Interviewer: The binder covers a largely hydrophobic helix and neighbouring loops on a polyketide cyclase from Actinomycetota, with arginines at one end of the patch.

The target sequence is: MIRSEQPVAAPAAVAHAVLTDVAAWRLWSPHIRSVEAAGEVVEEGWSGLVRPWFGPATLMEVTWCEPGRGIRWTSHAAGHRLDYADLVTPHGDQRCTVTMTAQVSGPAGGLVQGVVGPLSAYGQRRRLGRLAALAEFLHRRAIVYSA

The starting minibinder, 94 residues long, is: GFIDVDALIFGLSGSQQEIVKEQVKPFEDAVTSSLSKISKYVKKVIKSVKAGDDKKENEKKIEGVKVMFVIVVIYILNMAYDPIADIIDVKKNH

Predicted structure:
């Protein structure tokens, strides 16, 4: 399992809103070129075709979504199943931690996960950093407007 | 490393240079680590072929290496967008 986590100086609800806003995905996941889906906000049962800048598009199928707690989804590639999670853990009402996990299953799952692991972990840390910055920015703006 | 960091940071302030260096090194390390793991696996497959192991099993391993190399190249290209975007932002704001 590939796992990274990031403290976020924003409420869990704010981090979750950023995670589930499809239009915002390109702001913290710049490898995404486009997304084809009926819904613009992710919820349990949501699916979409995610097109990166390089390589084939993948079908993302959300298997779990709990408001304020994140999402889990699956994709399939080259005869393998990829299980992902972006999980939000509240720490009081002004902070949270976001955890990203990735697991590869299939005929060569262990080899694939071992080889791509360093690149996948790099990608997780970059997305987490951008996500945290965006959530913290939105939280600070919300405080200004609600004061 | 394989990226010419000195060319990227030319003309930038000290704080801007640090930002660029912080983006490039983790990316280079991840690329090098994944390529090293492919190289290590390729060496194991060559050793198995030279030892005269099962022909069909070795053919599957060789095909697996080709697929893995393609996957890693695709990962590298998509992950390069992340540090490139930050470097472009630094240079625009200079």
């Amino acid at each position: 399992m590939i796992r990274s986590e990031q403290p976020v100086a924003a409420p869990a609800a704010v981090a979750h809103a950023v995670l589930t806003d499809v239009a915002a995905w390109r702001l913290w996941s710049p490898h995404i070129r486009s997304v084809e889906a009926a819904g613009e906000v992710v919820e349990e049962g949501w699916s979409g075709l995610v097109r990166p800048w390089f390589g084939p598009a993948t079908l993302m199928e959300v298997t779990w979504c709990e408001p304020g707690r994140g999402i889990r989804w699956t994709s399939h590639a080259a005869g393998h199943r990829l299980d992902y999670a972006d999980l939000v853990t509240p720490h009081g009402d002004q902070r949270c931690t976001v955890t990203m996990t990735a697991q590869v299953s299939g005929p060569a799952g262990g080899l694939v996960q071992g080889v791509v692991g360093p690149l996948s972990a790099y990608g997780q840390r970059r997305r987490l950093g951008r996500l945290a910055a965006l959530a913290e920015f939105l939280h600070r703006r919300a405080i200004v407007y609600s004061a | 490393g394989f990226i010419d960091v000195d060319a990227l940071i030319f003309g930038l302030s000290g704080s801007q240079q640090e930002i660029v260096k912080e983006q490039v090194k983790p990316f280079e390390d991840a690329v090098t680590s994944s390529l090293s793991k492919i190289s290590k696996y390729v060496k194991k497959v060559i050793k198995s072929v030279k030892a005269g192991d099962d022909k069909k099993e070795n053919e599957k391993k060789i095909e697996g290496v080709k697929v893995m190399f393609v996957i890693v190249v695709i990962y590298i290209l998509n992950m390069a967008y992340d540090p490139i975007a930050d470097i472009i932002d630094v240079k625009k704001n200079h």

How do they meet?

Designer: The binder's second and third helices lie against that target helix, and the third also reaches the loops. All structures and binding outcomes here are computed, with nothing measured experimentally. Each variant makes replacements in the template, meaning the best binder so far.

Interviewer: P26, in binder helix 2, rests on target Y122. Is P26->E a good or bad idea for binding?

Designer: Neither, really. Predicted binding holds steady, so the template stays. Glutamate still touches Y122, suggesting that this contact doesn't need proline's ring.

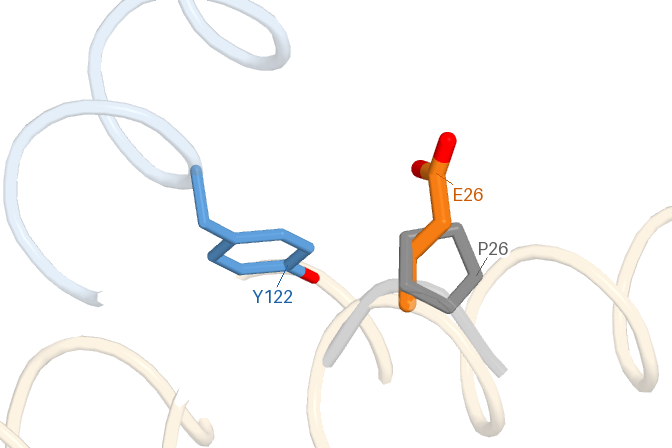
P26->E beside target Y122, with the old side chain gray, the new one orange and target residues blue. Only one of the repeated predictions is pictured each time, with dashes for its possible hydrogen bonds; the text goes by what most predictions agree on, which may be fewer bonds.

Interviewer: S34 hydrogen-bonds to the backbone of target V115, and both it and I76, in helix 3, touch target L119. Does S34->Y/I76->V disrupt association?

Designer: Yes, predicted association weakens. V76 keeps its contact, but Y34 only grazes V115 and L119. The binder shifts, and its P26 and F27 leave target Y122. Tyrosine may be too bulky, though neither replacement is isolated.

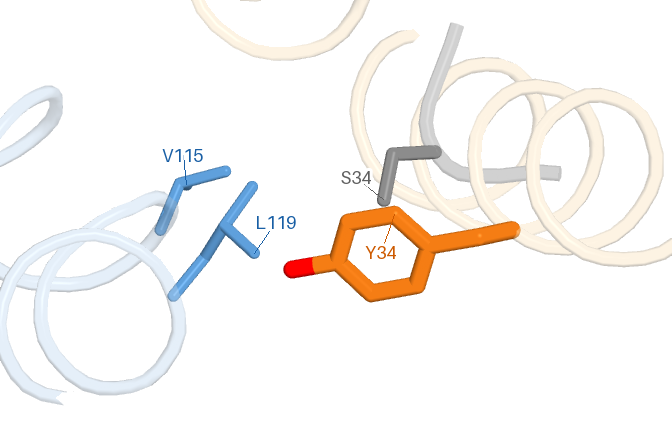
S34->Y near target V115 and L119, with the old binder laid onto the new pose.

Interviewer: N78, in helix 3, lies against target F54 and hydrogen-bonds to the backbone of W53 and F54. Would N78->A keep, gain or lose binding?

Designer: It is expected to lose a great deal. No reliable bound arrangement emerges, so I can only infer that alanine is too small to engage that loop.

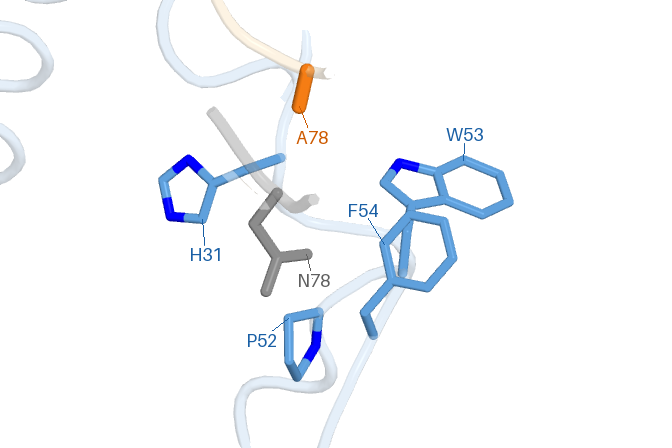
N78->A laid onto the template's pose, near target H31, P52, W53 and F54.

Interviewer: Y41, in helix 2, touches target L111. Should I expect Y41->N to boost binding?

Designer: No, expect a steep decline. Again the binder can't be placed with confidence. A short, polar asparagine probably covers leucine poorly compared with an aromatic ring.

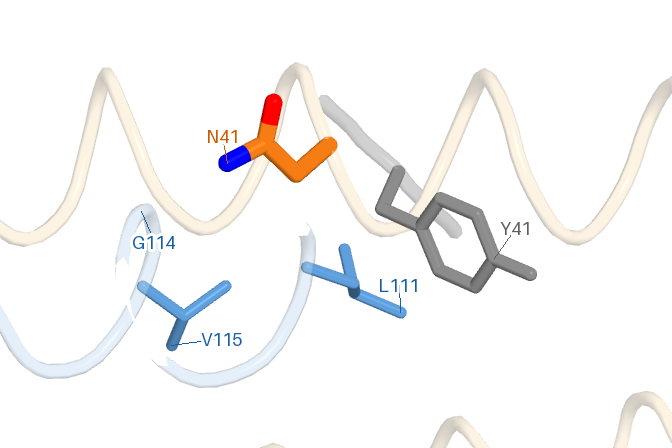
Y41->N laid onto the template's pose, near target L111, G114 and V115.

Interviewer: Y81, in helix 3, sits against target W53 and F54. Tell me whether Y81->V affects binding.

Designer: It seems to: predicted binding improves greatly, and this becomes the template. Valine keeps W53, gives up F54 and reaches target P30 and H31. A compact hydrophobic side chain may fit better between the two loops.

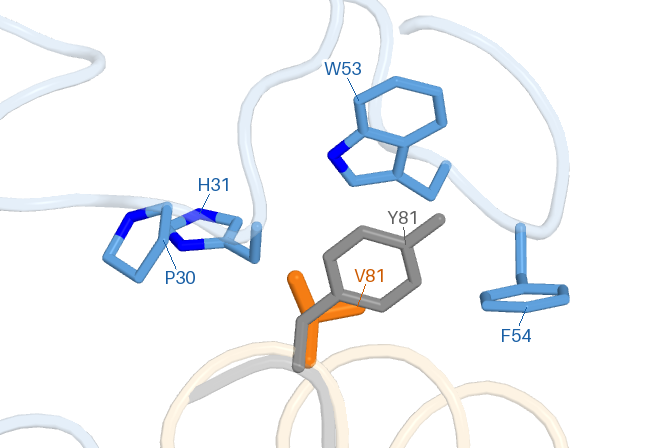
Y81->V among target P30, H31, W53 and F54.

Interviewer: I38, in helix 2, grazes target V115. D82, in helix 3, touches target P30 and R126, forms salt bridges with R126 and R130, and has a backbone hydrogen bond to R130. Is I38->F/D82->I a good or bad idea?

Designer: A good one: predicted affinity rises, and both carry forward. F38 still only grazes V115, while I82 keeps P30 and R126 without the polar bonds. Binder Y75 gains a hydrogen bond to target S120, and binder M79 and A85 meet target L119 and P30, respectively. An uncharged side chain may suit the spot beside proline, but I can't divide the credit.

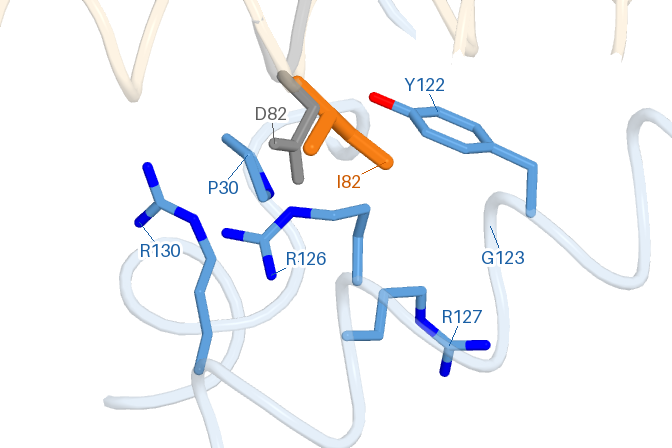
D82->I near target P30, R126, R127 and R130.

Interviewer: S34 now hydrogen-bonds to the target backbone at V115 and L119. Y75 touches target V116, L119 and S120, bonding to that serine. Does S34->M/Y75->F disrupt association?

Designer: No, modelled association is unaffected, and the template stays. Those hydrogen bonds go, but F75 keeps its neighbours and M34 lies against V115, V116 and L119. Added hydrophobic contact may offset the loss.

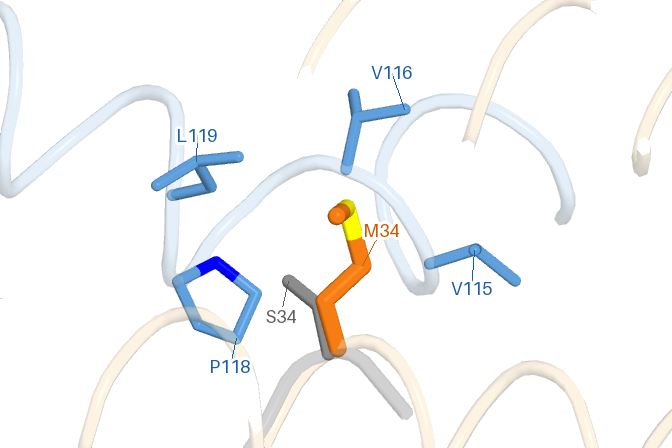
S34->M beside target V115, V116, P118 and L119.

Interviewer: P83, in helix 3, contacts target Y122. Is P83->L expected to keep, gain or lose binding?

Designer: To gain, and it joins the template. Leucine hardly reaches Y122. Elsewhere, binder A30, N78 and V81 pick up target P118, H31 and F54, respectively, while hydrogen bonds to target W53, S120 and R126 disappear. Proline lacks the backbone NH that helices use, so the benefit may come from a more regular helix.

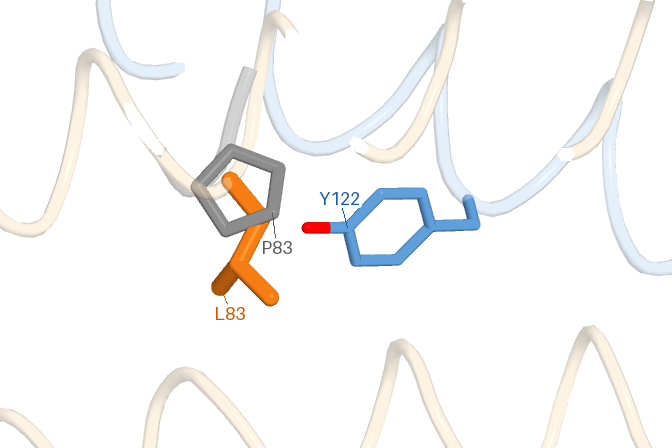
P83->L beside target Y122.

Interviewer: Binder A30, in helix 2, nestles against target P118, L119 and Y122. D86, in helix 3, forms salt bridges with target R126 and R130. Should I expect a boost from A30->L/D86->P?

Designer: No, expect a large decline. L30 keeps those neighbours, but binder S33 and K37 lose P118. P86 touches target P30 and R130 without salt bridges. Crowding, lost charge pairing and a proline-distorted helix could each contribute.

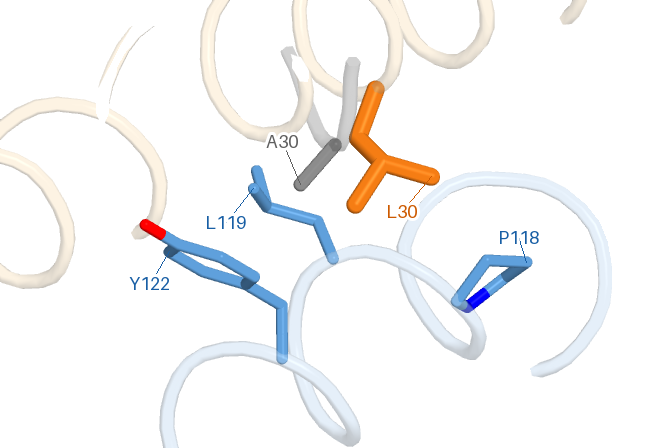
A30->L beside target P118, L119 and Y122.

Interviewer: Y75, in helix 3, covers target V116, L119 and S120. Tell me whether Y75->T affects binding.

Designer: It doesn't appear to in the prediction, so tyrosine stays. Threonine retains only L119, which suggests the ring's wider reach is dispensable.

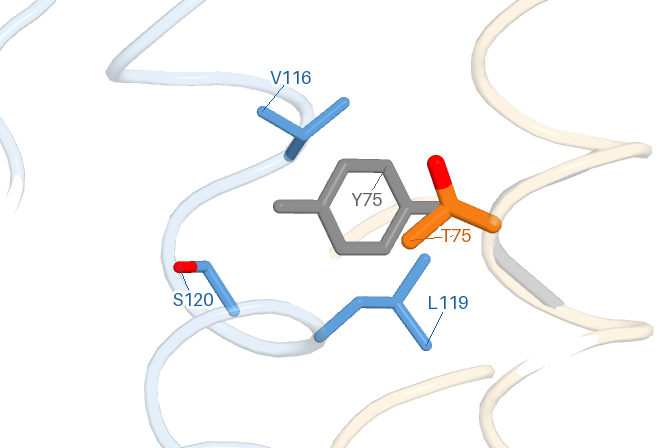
Y75->T beside target V116, L119 and S120.

Interviewer: S34 bonds to the backbone of target V115 and touches L119, while Y41 rests on target L111. S34->F/Y41->I: good idea or bad?

Designer: Bad; predicted binding drops. F34 touches V115 and L119 without the hydrogen bond, I41 touches L111 and V115, and binder Y75 loses target V116. As with tyrosine, a ring at 34 may fit poorly, though the replacement at 41 could also be responsible.

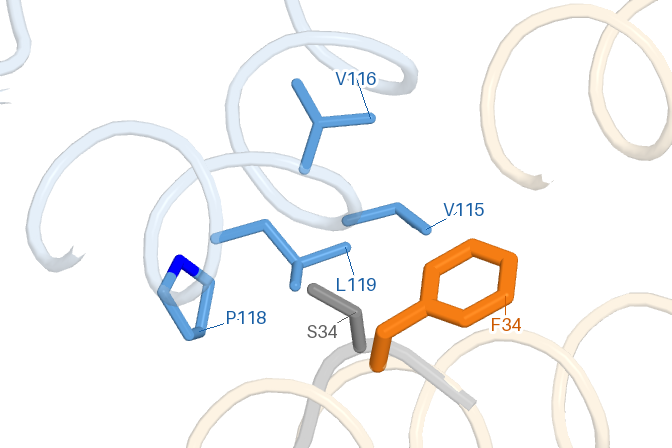
S34->F beside target V115, V116, P118 and L119.

Interviewer: Back to binder A30, against target P118, L119 and Y122. Does A30->W alone disrupt association?

Designer: Yes, it is predicted to weaken. Tryptophan hydrogen-bonds to the backbone of P118 and L119, but binder P26 and S33 lose their contacts, and S34 loses its bond to target V115. The large ring probably keeps helix 2 from seating closely.

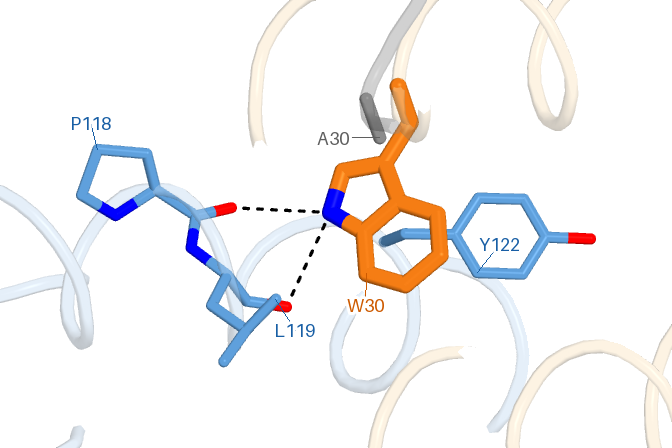
A30->W beside target P118, L119 and Y122.

Interviewer: I74, in helix 3, touches target G55. Would I74->T keep, gain or lose binding?

Designer: It is expected to keep it, leaving the template unchanged. Threonine meets target F54 instead, and binder Y75 regains its bond to target S120. This position seems tolerant of some polarity.

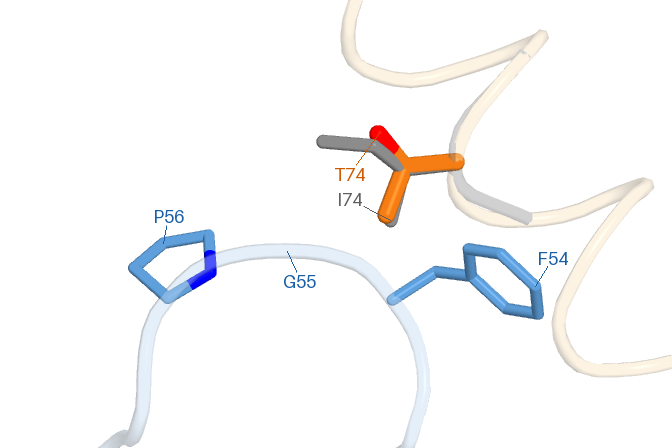
I74->T near target F54, G55 and P56.

Interviewer: K37, in helix 2, lies along target V115 and P118, and A85, in helix 3, touches target P30. Should K37->R/A85->S boost binding?

Designer: No, expect no change, and neither is kept. Both retain those contacts, R37 bonds to the backbone of target G114, and S85 makes a backbone hydrogen bond with target R130. Such bonds may do little more than replace bonds to water.

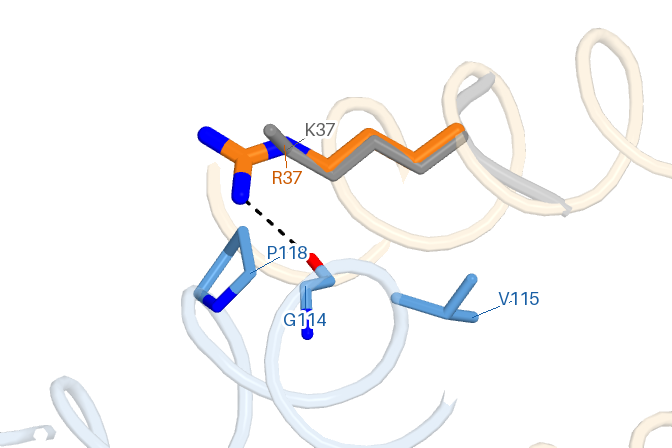
K37->R beside target G114, V115 and P118.

Interviewer: F38 brushes target V115, and I82 contacts target P30, H31, R126 and R127. Tell me whether F38->Y/I82->Q affects binding.

Designer: Not appreciably in the model, so the template stands. Y38 remains marginal, and Q82 keeps only P30 and R126. Since polar glutamine is tolerated, losing aspartate may have mattered more earlier than gaining isoleucine, though both comparisons involve paired replacements.

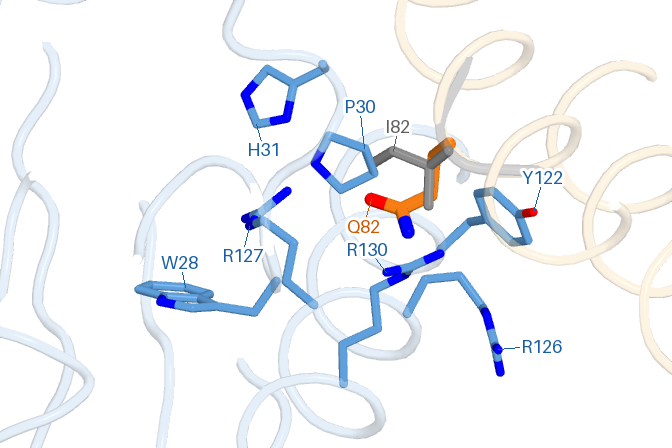
I82->Q near target P30, H31, R126 and R127.

Interviewer: I74 touches target G55, and L77, a turn along, touches target F54. Is I74->L/L77->K a good or bad idea?

Designer: Neither; computed binding holds steady, and the template stays. L74 spans F54 and G55, while K77 still meets F54, perhaps because lysine's hydrocarbon stem can stand in for leucine.

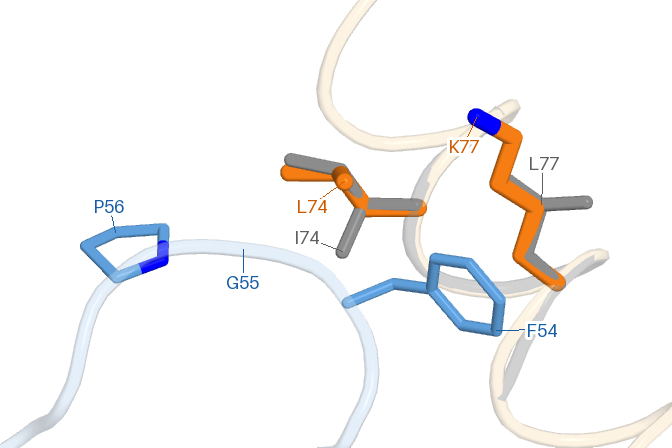
I74->L/L77->K near target F54, G55 and P56.

Interviewer: S34 has its bond to the backbone of target V115 and its contact with L119. Does S34->T disrupt association?

Designer: No, predicted association is unaffected, and serine stays. Threonine preserves both and also nestles against V115, while binder I76 loses L119. Its hydroxyl seems to do the same job.

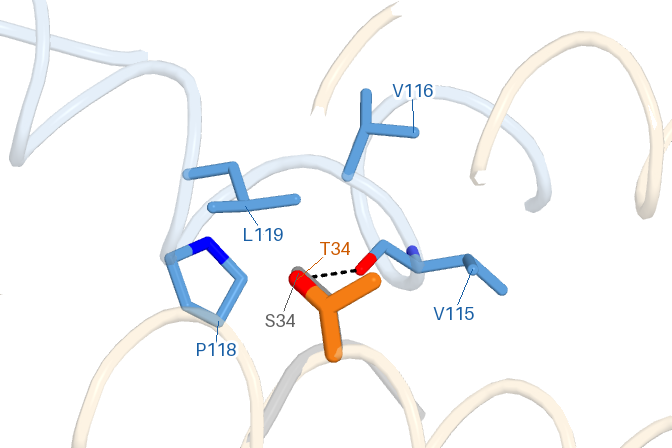
S34->T beside target V115, V116, P118 and L119.

Interviewer: N78 now touches target H31 and F54 and bonds to the F54 backbone. Is N78->Y expected to keep, gain or lose binding?

Designer: To keep it, so the template is unchanged. Tyrosine gives up that bond and lies against target H31 and P52. Alanine's poor showing, albeit on an earlier template, may therefore reflect unfilled space as much as missing hydrogen bonds.

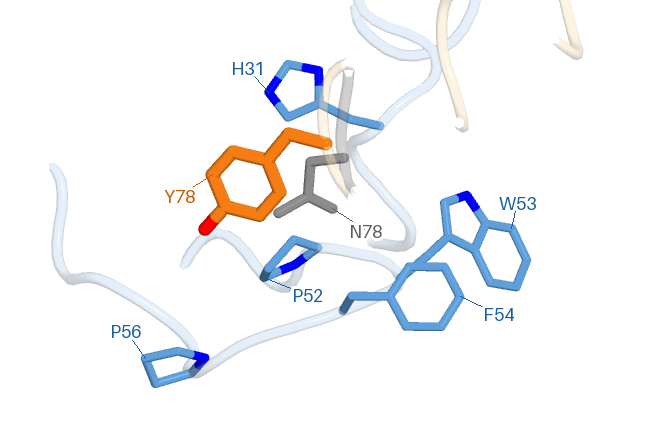
N78->Y among target H31, P52, W53, F54 and P56.

Interviewer: Which design comes out best overall?

Designer: The one carrying I38->F/Y81->V/D82->I/P83->L. It is predicted to bind far better than the start, with a confidently modelled interface.

Its sequence is: GFIDVDALIFGLSGSQQEIVKEQVKPFEDAVTSSLSKFSKYVKKVIKSVKAGDDKKENEKKIEGVKVMFVIVVIYILNMAVILIADIIDVKKNH

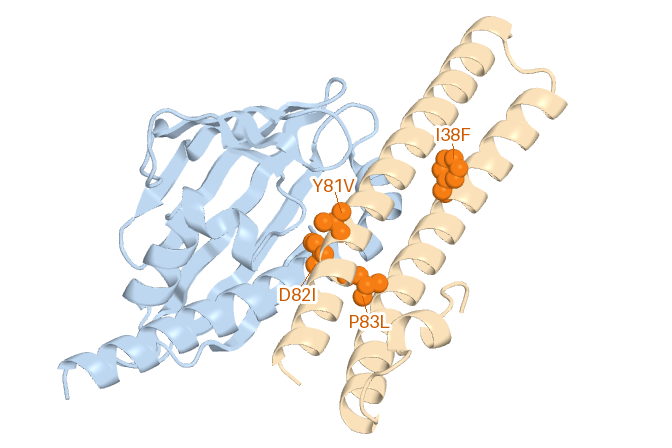
The whole final complex, with the target pale blue, the binder pale orange and side chains that differ from the start as orange spheres.

Interviewer: What does this target want from a binder?

Designer: Along the target helix from L111 to Y122, the predictions favor a close fit: small alanine at binder position 30, serine or threonine at 34, where methionine also seems tolerated, and tyrosine at 41 to cover L111.

At the target loops, they favor enough side chain at binder position 78 to make contact, whether asparagine or tyrosine, and compact valine at 81. Leucine is preferred to proline at 83. Less certainly, they favor an uncharged residue at 82 and aspartate at 86, facing target R126 and R130. Binder positions 26, 37, 38, 74, 75, 77 and 85 accept the alternatives tried.

They argue against bulk at 30, asparagine at 41 and alanine at 78 and, on paired evidence only, against aromatic rings at 34 and proline at 86.